# Tuning a minibinder against a Paludibacter antidote protein

The target is the XRE-family plasmid maintenance system antidote protein from Paludibacter propionicigenes.

Target sequence: METFANNIIPFSPTHSGEILRDEIEFINISQRKLATQMGVSYTALNEILNLKRSVSVEFALRVEAVLGLEAEMLMNMQSRYNIQIARTDKTSMQQINRIDSVI

Starting minibinder: SKEEAEREFLRAFLLAMYRLVGNGYDPELVFKQMERLIEQAKEGGLDDIAEKLQKAMEKVSPETIRDILAKLASNPGMSAEERLEKFFELVDEA

Structure prediction before any mutation:
């Protein structure tokens, strides 16, 4: 059972591709048709929908053109996701954790 | 139809949640998004949902609504219907 929301730590960060998966379901469009409309490869779209590839600025602008989802929102979401995932990656953080602050 | 209006409302609920994630969780923005959802529910004839949303906004602060929505946004695999039901459950527990 979940506790009161003020004390809840988010369970996982949200990848921008999750918005696209929800929109594809709501408008009932195939991945191939969406990729064609966006002018991107099927592989690029599929990897983003499977949360294996980050949304780039150009990709976000193409999403905005086709689906009306604000590109800035997508980029802000993707940046937050990327940072949160990186902070949980022990290999990446081992090197970073050795860095001394200059303040 | 009522089914179509409900589907459109659920899409708007998800988008409002994602917009808060993408644009930050300013409590004033949360309040405005909740008001827009209430208006859309009324326009779609979804009076039970609109009433529940109005009661939620009266019971808890915009900061509490923000925290609930942030939790729902970070919980992949939930359907739109499940997220809305969970939203009301978390408000009741607040």
């Amino acid at each position: 059972m979940e506790t009161f929301a003020n004390n809840i730590i988010p369970f996982s960060p949200t990848h921008s591709g999750e918005i696209l998966r929800d929109e594809i379901e709501f408008i009932n469009i195939s991945q191939r048709k969406l990729a064609t409309q966006m002018g991107v490869s099927y592989t690029a779209l599929n990897e983003i929908l499977n949360l294996k590839r980050s949304v780039s600025v150009e990709f976000a602008l193409r999403v905005e053109a086709v689906l009306g989802l604000e590109a800035e929102m997508l980029m802000n979401m993707q940046s937050r996701y990327n940072i949160q995932i990186a902070r949980t990656d022990k290999t990446s953080m081992q090197q970073i954790n050795r860095i001394d602050s200059v303040i | 139809s009522k089914e179509e209006a409900e589907r459109e409302f659920l899409r708007a609920f998800l988008l409002a949640m994602y917009r808060l994630v993408g644009n930050g969780y300013d409590p004033e923005l949360v309040f405005k998004q909740m008001e827009r959802l209430i208006e859309q529910a009324k326009e779609g004839g979804l009076d039970d949902i609109a009433e529940k949303l109005q009661k939620a906004m009266e019971k808890v602060s915009p900061e509490t609504i923000r925290d609930i929505l942030a939790k729902l946004a970070s919980n992949p695999g939930m359907s739109a219907e499940e997220r809305l039901e969970k939203f009301f459950e978390l408000v009741d527990e607040a």

Nothing here was tested at the bench, so every structure and every change in binding is a computed prediction.

## Mutant 1: L15I/Y18E/R19E/A94E

Under L15I/Y18E/R19E/A94E, predicted binding is worse than for the starting design. In the original, binder Y18 on helix 1 lies against target T14, I19 and M77 and hydrogen bonds to target D22. Next to it, binder R19 forms a salt bridge with target E70 and leans on target M73. Binder L15 and A94 only graze the surface.

The mutant has no reliable docked position, so I can't describe new contacts. My inference is that glutamates at 18 and 19 give up nonpolar contact and put negative charge beside the target's own acids, though the four swaps can't be separated. The starting design stays.

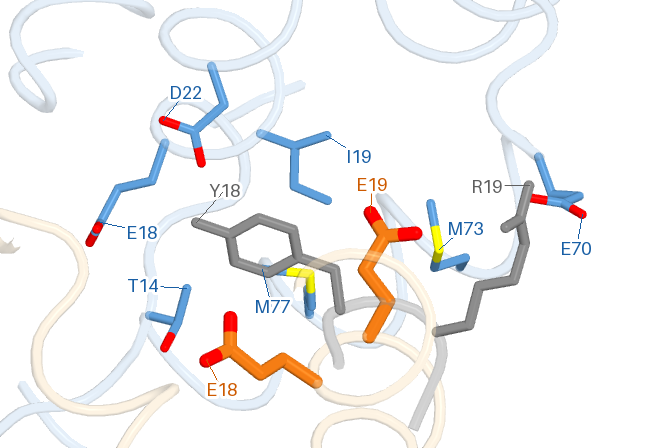
Y18E and R19E near target I19, D22, E70, M73 and M77, with old side chains in gray, new ones in orange and target residues in blue. Here and below, any dashes link polar atoms that lie close in one sampled model; a bond that most other predictions lack is treated as absent in the text.

## Mutant 2: R7K/Y18V/D67G/S74L

For R7K/Y18V/D67G/S74L, the computed call is much weaker binding than the best design so far. Beforehand, binder R7 rests on target F26 and hydrogen bonds to its backbone, while binder S74 on helix 4 touches target P10 and makes backbone hydrogen bonds with target S12. Binder D67 only skims target A5.

Again the placement is uncertain. Valine has neither the reach nor the hydroxyl of binder Y18, and glycine tends to loosen a helix, so there are several suspects. None of these swaps is kept.

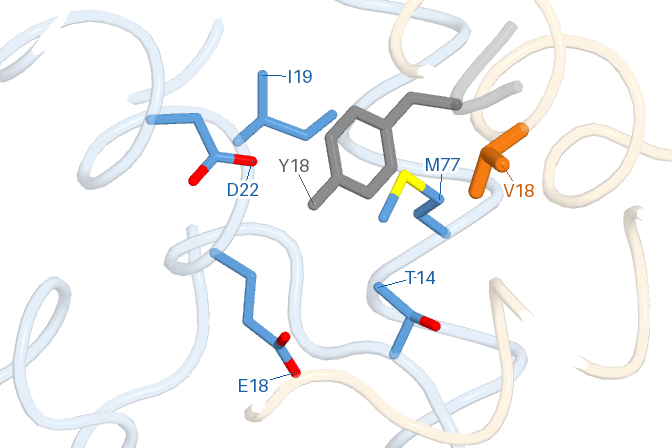
Y18V with target T14, E18, I19, D22 and M77 around it.

## Mutant 3: R11M/G24A

Here's my read on R11M/G24A: probably a large loss in predicted affinity. Binder R11 does two jobs from helix 1, pairing with target E23 and lying against target F26. Methionine could supply the nonpolar contact but not the salt bridge.

Binder G24 is in a loop and just brushes target R80, but loop glycines often take backbone angles that alanine dislikes. Either swap could explain why this mutant has no convincing bound arrangement, and both are dropped.

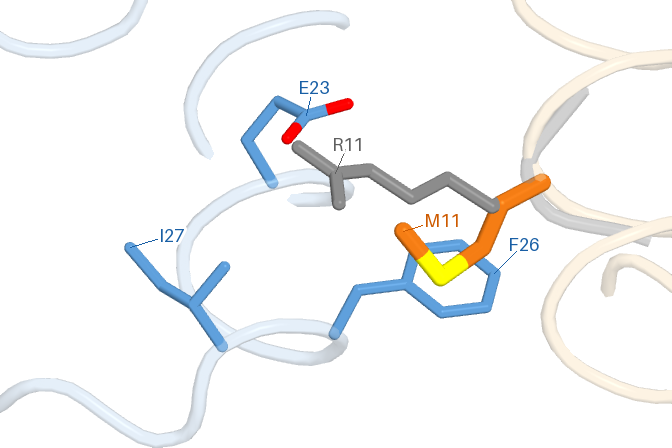
R11M beside target E23, F26 and I27.

## Mutant 4: L14R/V21A/G22A/P76H

With L14R/V21A/G22A/P76H, modelled binding gets better. Binder L14 simply sits against target D22, whereas arginine keeps that contact and adds salt bridges to target D22 and E23. In the loop after helix 4, binder P76 only rests on target S12. Histidine hydrogen bonds to target S12 and E18 and also touches target T14.

The binder shifts as well. Shrinking binder V21 to alanine leaves only light contact with target M77 and R80. Binder A22 now nestles against target M73 and M77 and takes over the backbone hydrogen bond to target R80, where the glycine had bonded to target N76. Binder A73 loses its backbone hydrogen bond to target T14.

Better pairing with the target's acids is a plausible explanation, but the credit belongs to the set. All four swaps go forward in the best design so far.

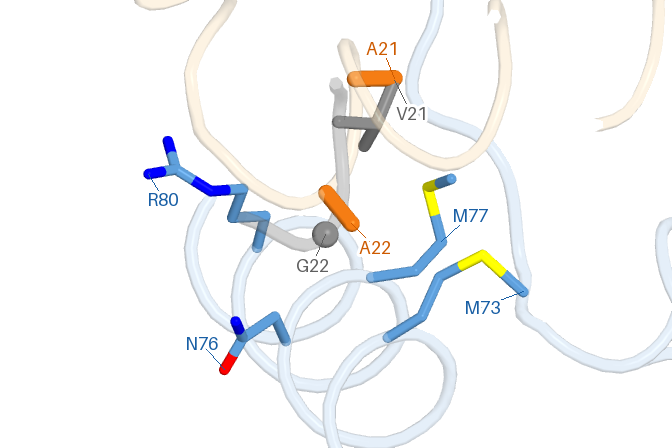
G22A and V21A alongside target M73, N76, M77 and R80.

## Mutant 5: Y18R

Y18R comes out with far weaker predicted binding than mutant 4. This single swap removes the binder tyrosine that spreads across target T14, I19, D22 and M77 and hydrogen bonds to D22, and no dependable docking remains.

Arginine might look attractive so close to an aspartate, but much of this spot is nonpolar. I infer that it needs a broad, flat ring more than another positive charge. The tyrosine stays.

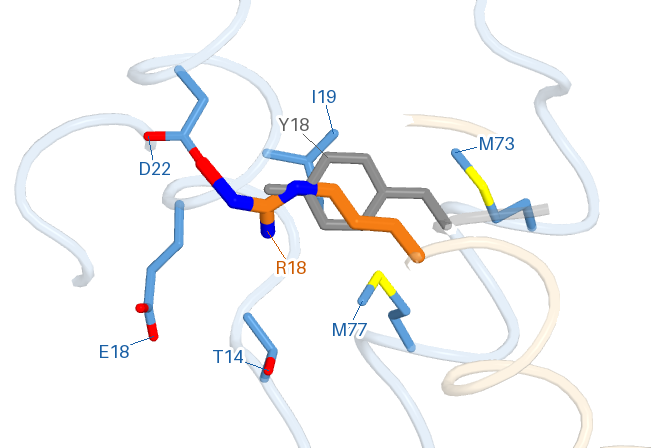
Y18R among target T14, I19, D22, M73 and M77.

## Mutant 6: E8K/L15E

My read on E8K/L15E is a large drop in computed affinity. Both positions on binder helix 1 look marginal, with E8 grazing target F26 and L15 grazing target E23 and L69. Afterwards, the lysine has no consistent partner and the glutamate only brushes target L69.

The neighbours suffer too: binder Y18 loses contact with target T14, and binder R19 with target M73. Possibly an acid at 15, close to target E23 and a leucine, nudges the helix out of place, although the lysine could contribute. Neither swap is retained.

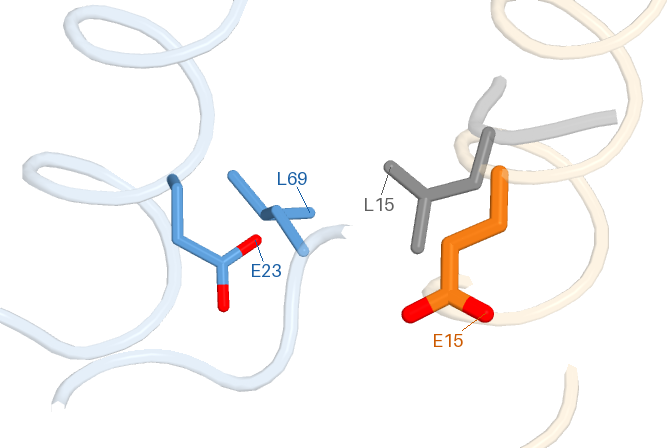
L15E next to target E23 and L69.

## Mutant 7: E8S/A22I/S74E/H76K

Under E8S/A22I/S74E/H76K, binding is predicted to be much worse, and the complex is too uncertain to read. In the best design so far, binder A22 fits closely against target M73 and M77, so a branched isoleucine may be too bulky. Lysine at binder 76 is unlikely to copy the histidine's hydrogen bonding with target S12 and E18.

Binder E8 and S74 have only glancing contacts to lose, with target F26 and the target's P10 to S12 stretch respectively. I can't single out a cause, and mutant 4 remains the base.

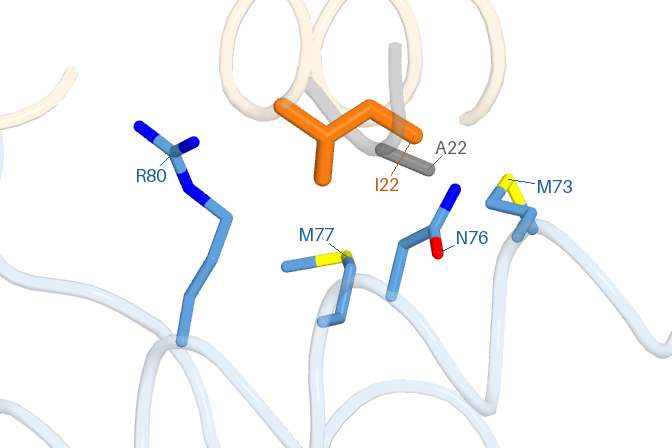
A22I facing target M73, N76, M77 and R80.

## Mutant 8: R14I/Y18V/R66M/D67E

The modelled verdict on R14I/Y18V/R66M/D67E is sharply weakened binding. Isoleucine can't make binder R14's salt bridges to target D22 and E23, and valine can't make binder Y18's hydrogen bond to D22 or cover as much surface.

On helix 4, binder R66 has no regular partner and D67 merely skims target F4. I therefore suspect the helix 1 pair, but the mutant offers no trustworthy bound structure to check against. It is set aside.

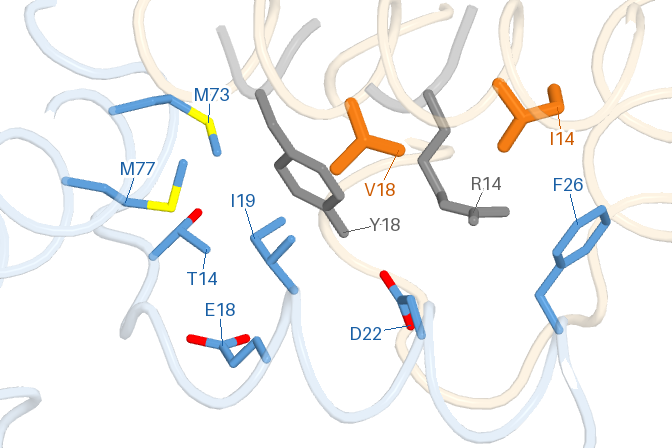
Y18V and R14I near target T14, I19, D22, F26 and M77.

## Mutant 9: L15M/A22I/A73V/H76F

I read L15M/A22I/A73V/H76F as a likely big loss in predicted affinity. Phenylalanine keeps a ring at binder 76 but lacks the nitrogens that hydrogen bond to target S12 and E18. Isoleucine at binder 22 may again crowd target M73 and M77. Binder L15 and A73 make little or no contact beforehand.

No clear binding position emerges. Since this mutant and mutant 7 both alter 22 and 76, neither tells us which position matters more. Nothing carries forward.

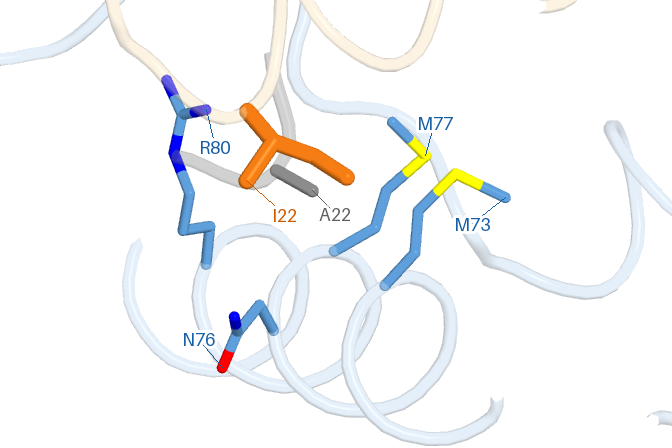
A22I in the neighbourhood of target M73, N76, M77 and R80.

## Mutant 10: E8I/Y18R

With E8I/Y18R, computed binding is far worse and the binder again can't be placed reliably. Y18R does that on its own in mutant 5, so losing the ring against target I19 and M77 is explanation enough. That leaves us knowing little about isoleucine at binder 8, at the edge of target F26. The pair is discarded.

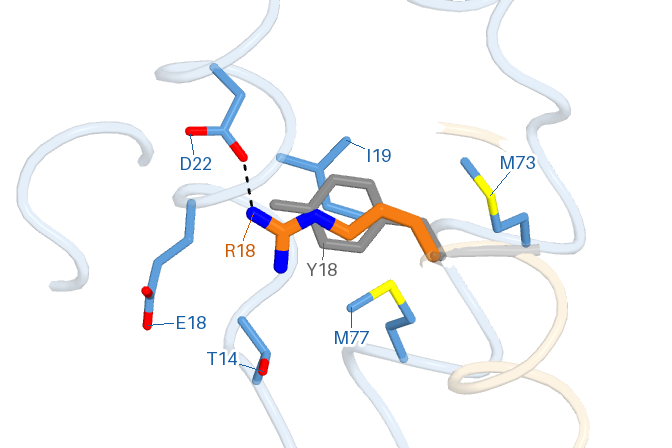
Y18R shown with target T14, E18, I19, D22 and M77.

## Mutant 11: Y18F

Y18F is predicted to weaken binding relative to the best design so far. The phenylalanine still covers target T14, I19, D22 and M77, and binder L15 even settles more firmly on target L69. What disappears is the hydrogen bond to target D22.

The penalty is milder than for arginine. Together, these single swaps suggest that the ring seats the binder and the hydroxyl adds a useful bond. Tyrosine keeps its place.

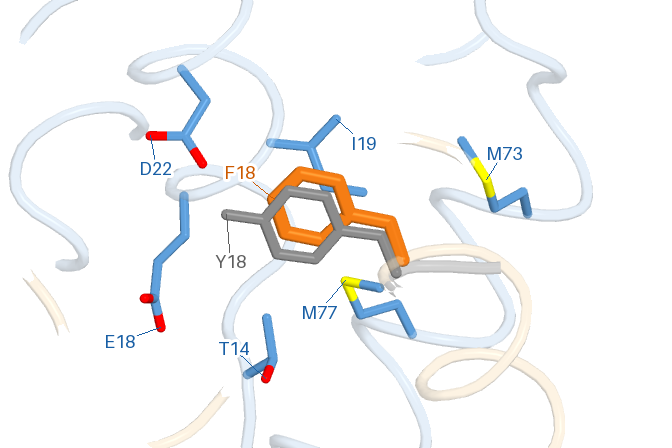
Y18F against target T14, I19, D22 and M77.

## Mutant 12: E8L

Here's my read on E8L: probably a gain in affinity, going by the prediction. Both glutamate and leucine at binder 8 only brush target F26, and the one new contact is far away, where binder S74 settles onto target S12.

The contacts don't explain much here. Leucine may be a better neighbour for an aromatic ring, and it removes a negative charge facing an acidic surface. Lysine, serine and isoleucine also remove that charge, but each comes with other swaps that could mask a benefit. E8L joins the best design so far.

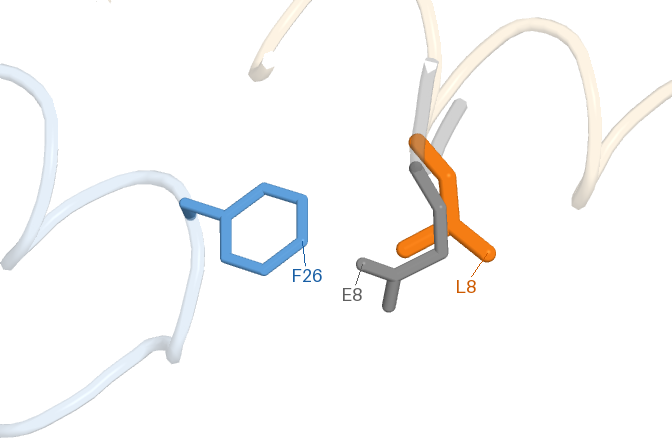
E8L beside target F26.

## Mutant 13: A70E

Under A70E, predicted binding is essentially unaffected. This position on binder helix 4 makes no lasting contact with the target as either alanine or glutamate, so the added charge presumably has little to attract or repel. Mutant 12 stays in front, with alanine.

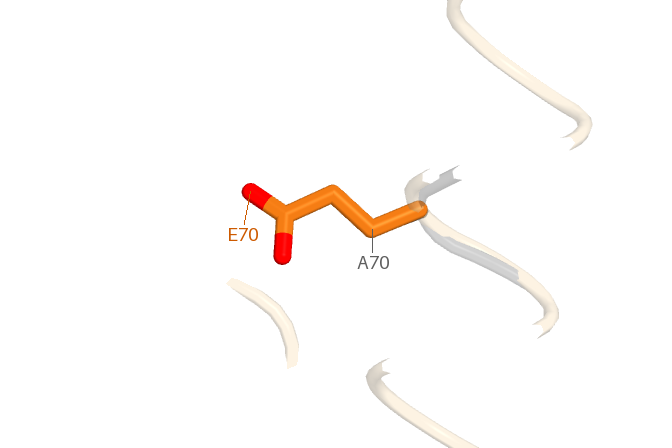
A70E on the binder, with no target residue close enough to draw.

## Mutant 14: R66V/I68F

For R66V/I68F, the computed call is improved binding over mutant 12. In that design binder R66 touches target N6, a contact the valine gives up. Binder 68, also on helix 4, stays off the target as either isoleucine or phenylalanine.

The interface doesn't account for this gain. The swaps might alter how helix 4 sits within the binder, but that is a guess. Both are kept in the best design so far.

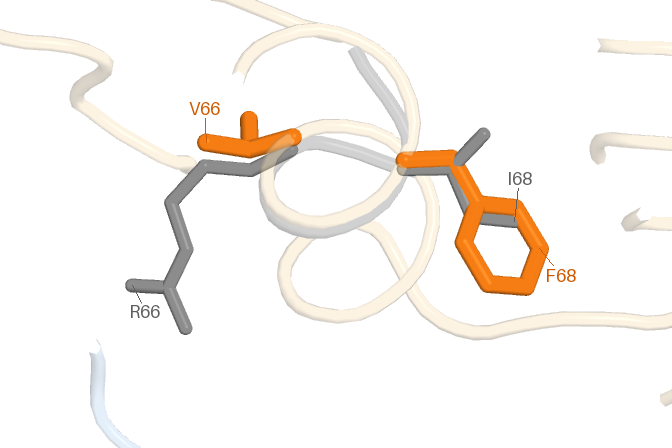
R66V and I68F on the binder, with no target residue within drawing range.

## Mutant 15: K71Y

My read on K71Y is a probable loss in modelled affinity. Binder K71 on helix 4 lies against target I9, while the tyrosine touches target I8 instead. Lysine has a long nonpolar stem, and its flexibility may suit this target loop better than a rigid ring does. The lysine stays.

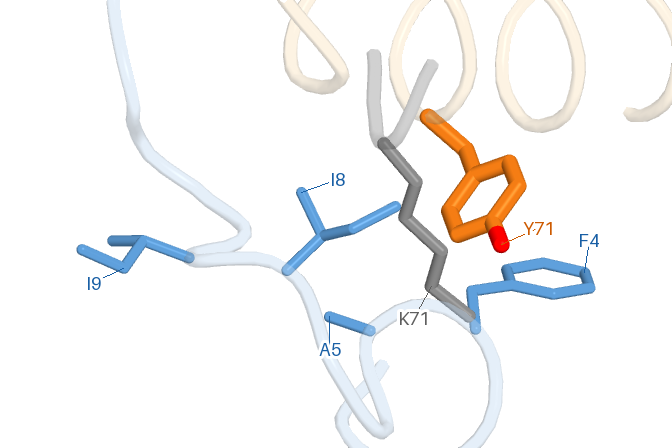
K71Y near target F4, A5, I8 and I9.

## Mutant 16: R14N/D67V/S74W/R83N

With R14N/D67V/S74W/R83N, predicted binding is much worse. Asparagine at binder 14 hydrogen bonds to target D22 but loses the salt bridges to D22 and E23. Tryptophan at binder 74 spreads over target P10, F11 and S12, but gives up the serine's hydrogen bond to the S12 backbone.

Binder V67 and V66 both gain contact with target F4, and binder 83 stays clear of the target throughout. The extra nonpolar contact apparently can't make up for the lost polar pairings, though no swap is isolated. The set is dropped.

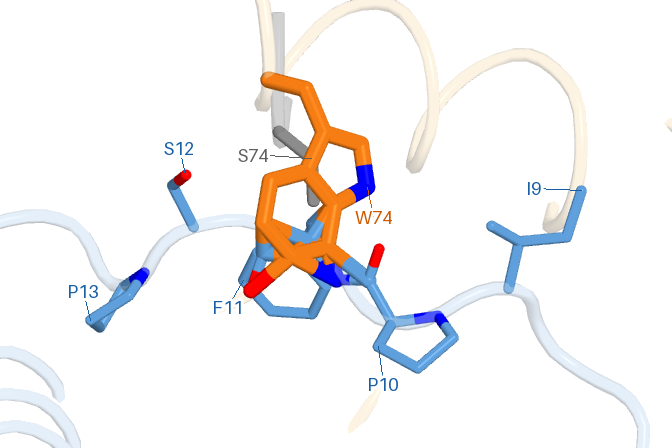
S74W along target I9, P10, F11, S12 and P13.

## The best design and what the target wants

Mutant 14 is the overall best, carrying E8L/L14R/V21A/G22A/R66V/I68F/P76H. It is predicted to bind far better than the start, with a confidently modelled interface.

Final sequence: SKEEAERLFLRAFRLAMYRLAANGYDPELVFKQMERLIEQAKEGGLDDIAEKLQKAMEKVSPETIVDFLAKLASNHGMSAEERLEKFFELVDEA

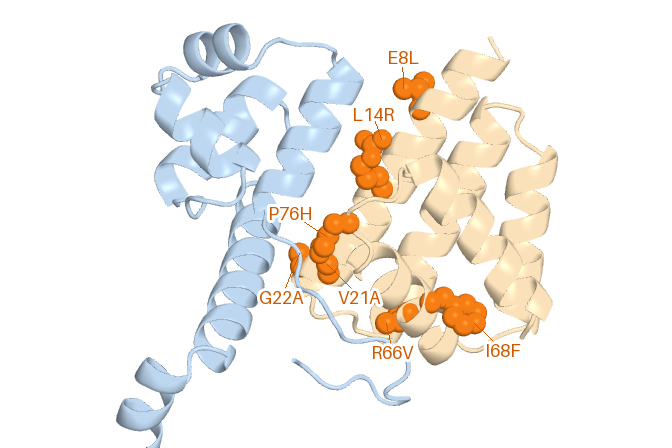
The whole final complex, with the target in pale blue, the binder in pale orange and side chains that differ from the start as orange spheres.

The predictions favor a binder helix 1 that matches both the acidic and the nonpolar parts of this target. The clearest preference is tyrosine at binder 18, with its ring on target T14, I19 and M77 and its hydroxyl on target D22. Around it, binder R11, R14 and R19 pair with target D22, E23 and E70, and binder R7, L8 and R11 gather around target F26. Small alanines at binder 21 and 22 fit against target M77 and M73.

Along the target's N-terminal loop, the models favor binder K71 on target I9, S74 hydrogen bonding to target S12, and H76 linking target S12 and E18. Binder Y25 also rests on target F11. Binder V66 and F68 are favored as a pair, without an evident contact.

On these predictions, avoid replacing binder Y18 or putting tyrosine at binder 71. With less certainty, since the swaps come in groups, also avoid acids on the binding face of helix 1, removing its salt-bridging arginines, bulk at binder 22, and trading the hydrogen bonds at binder 74 and 76 for nonpolar surface.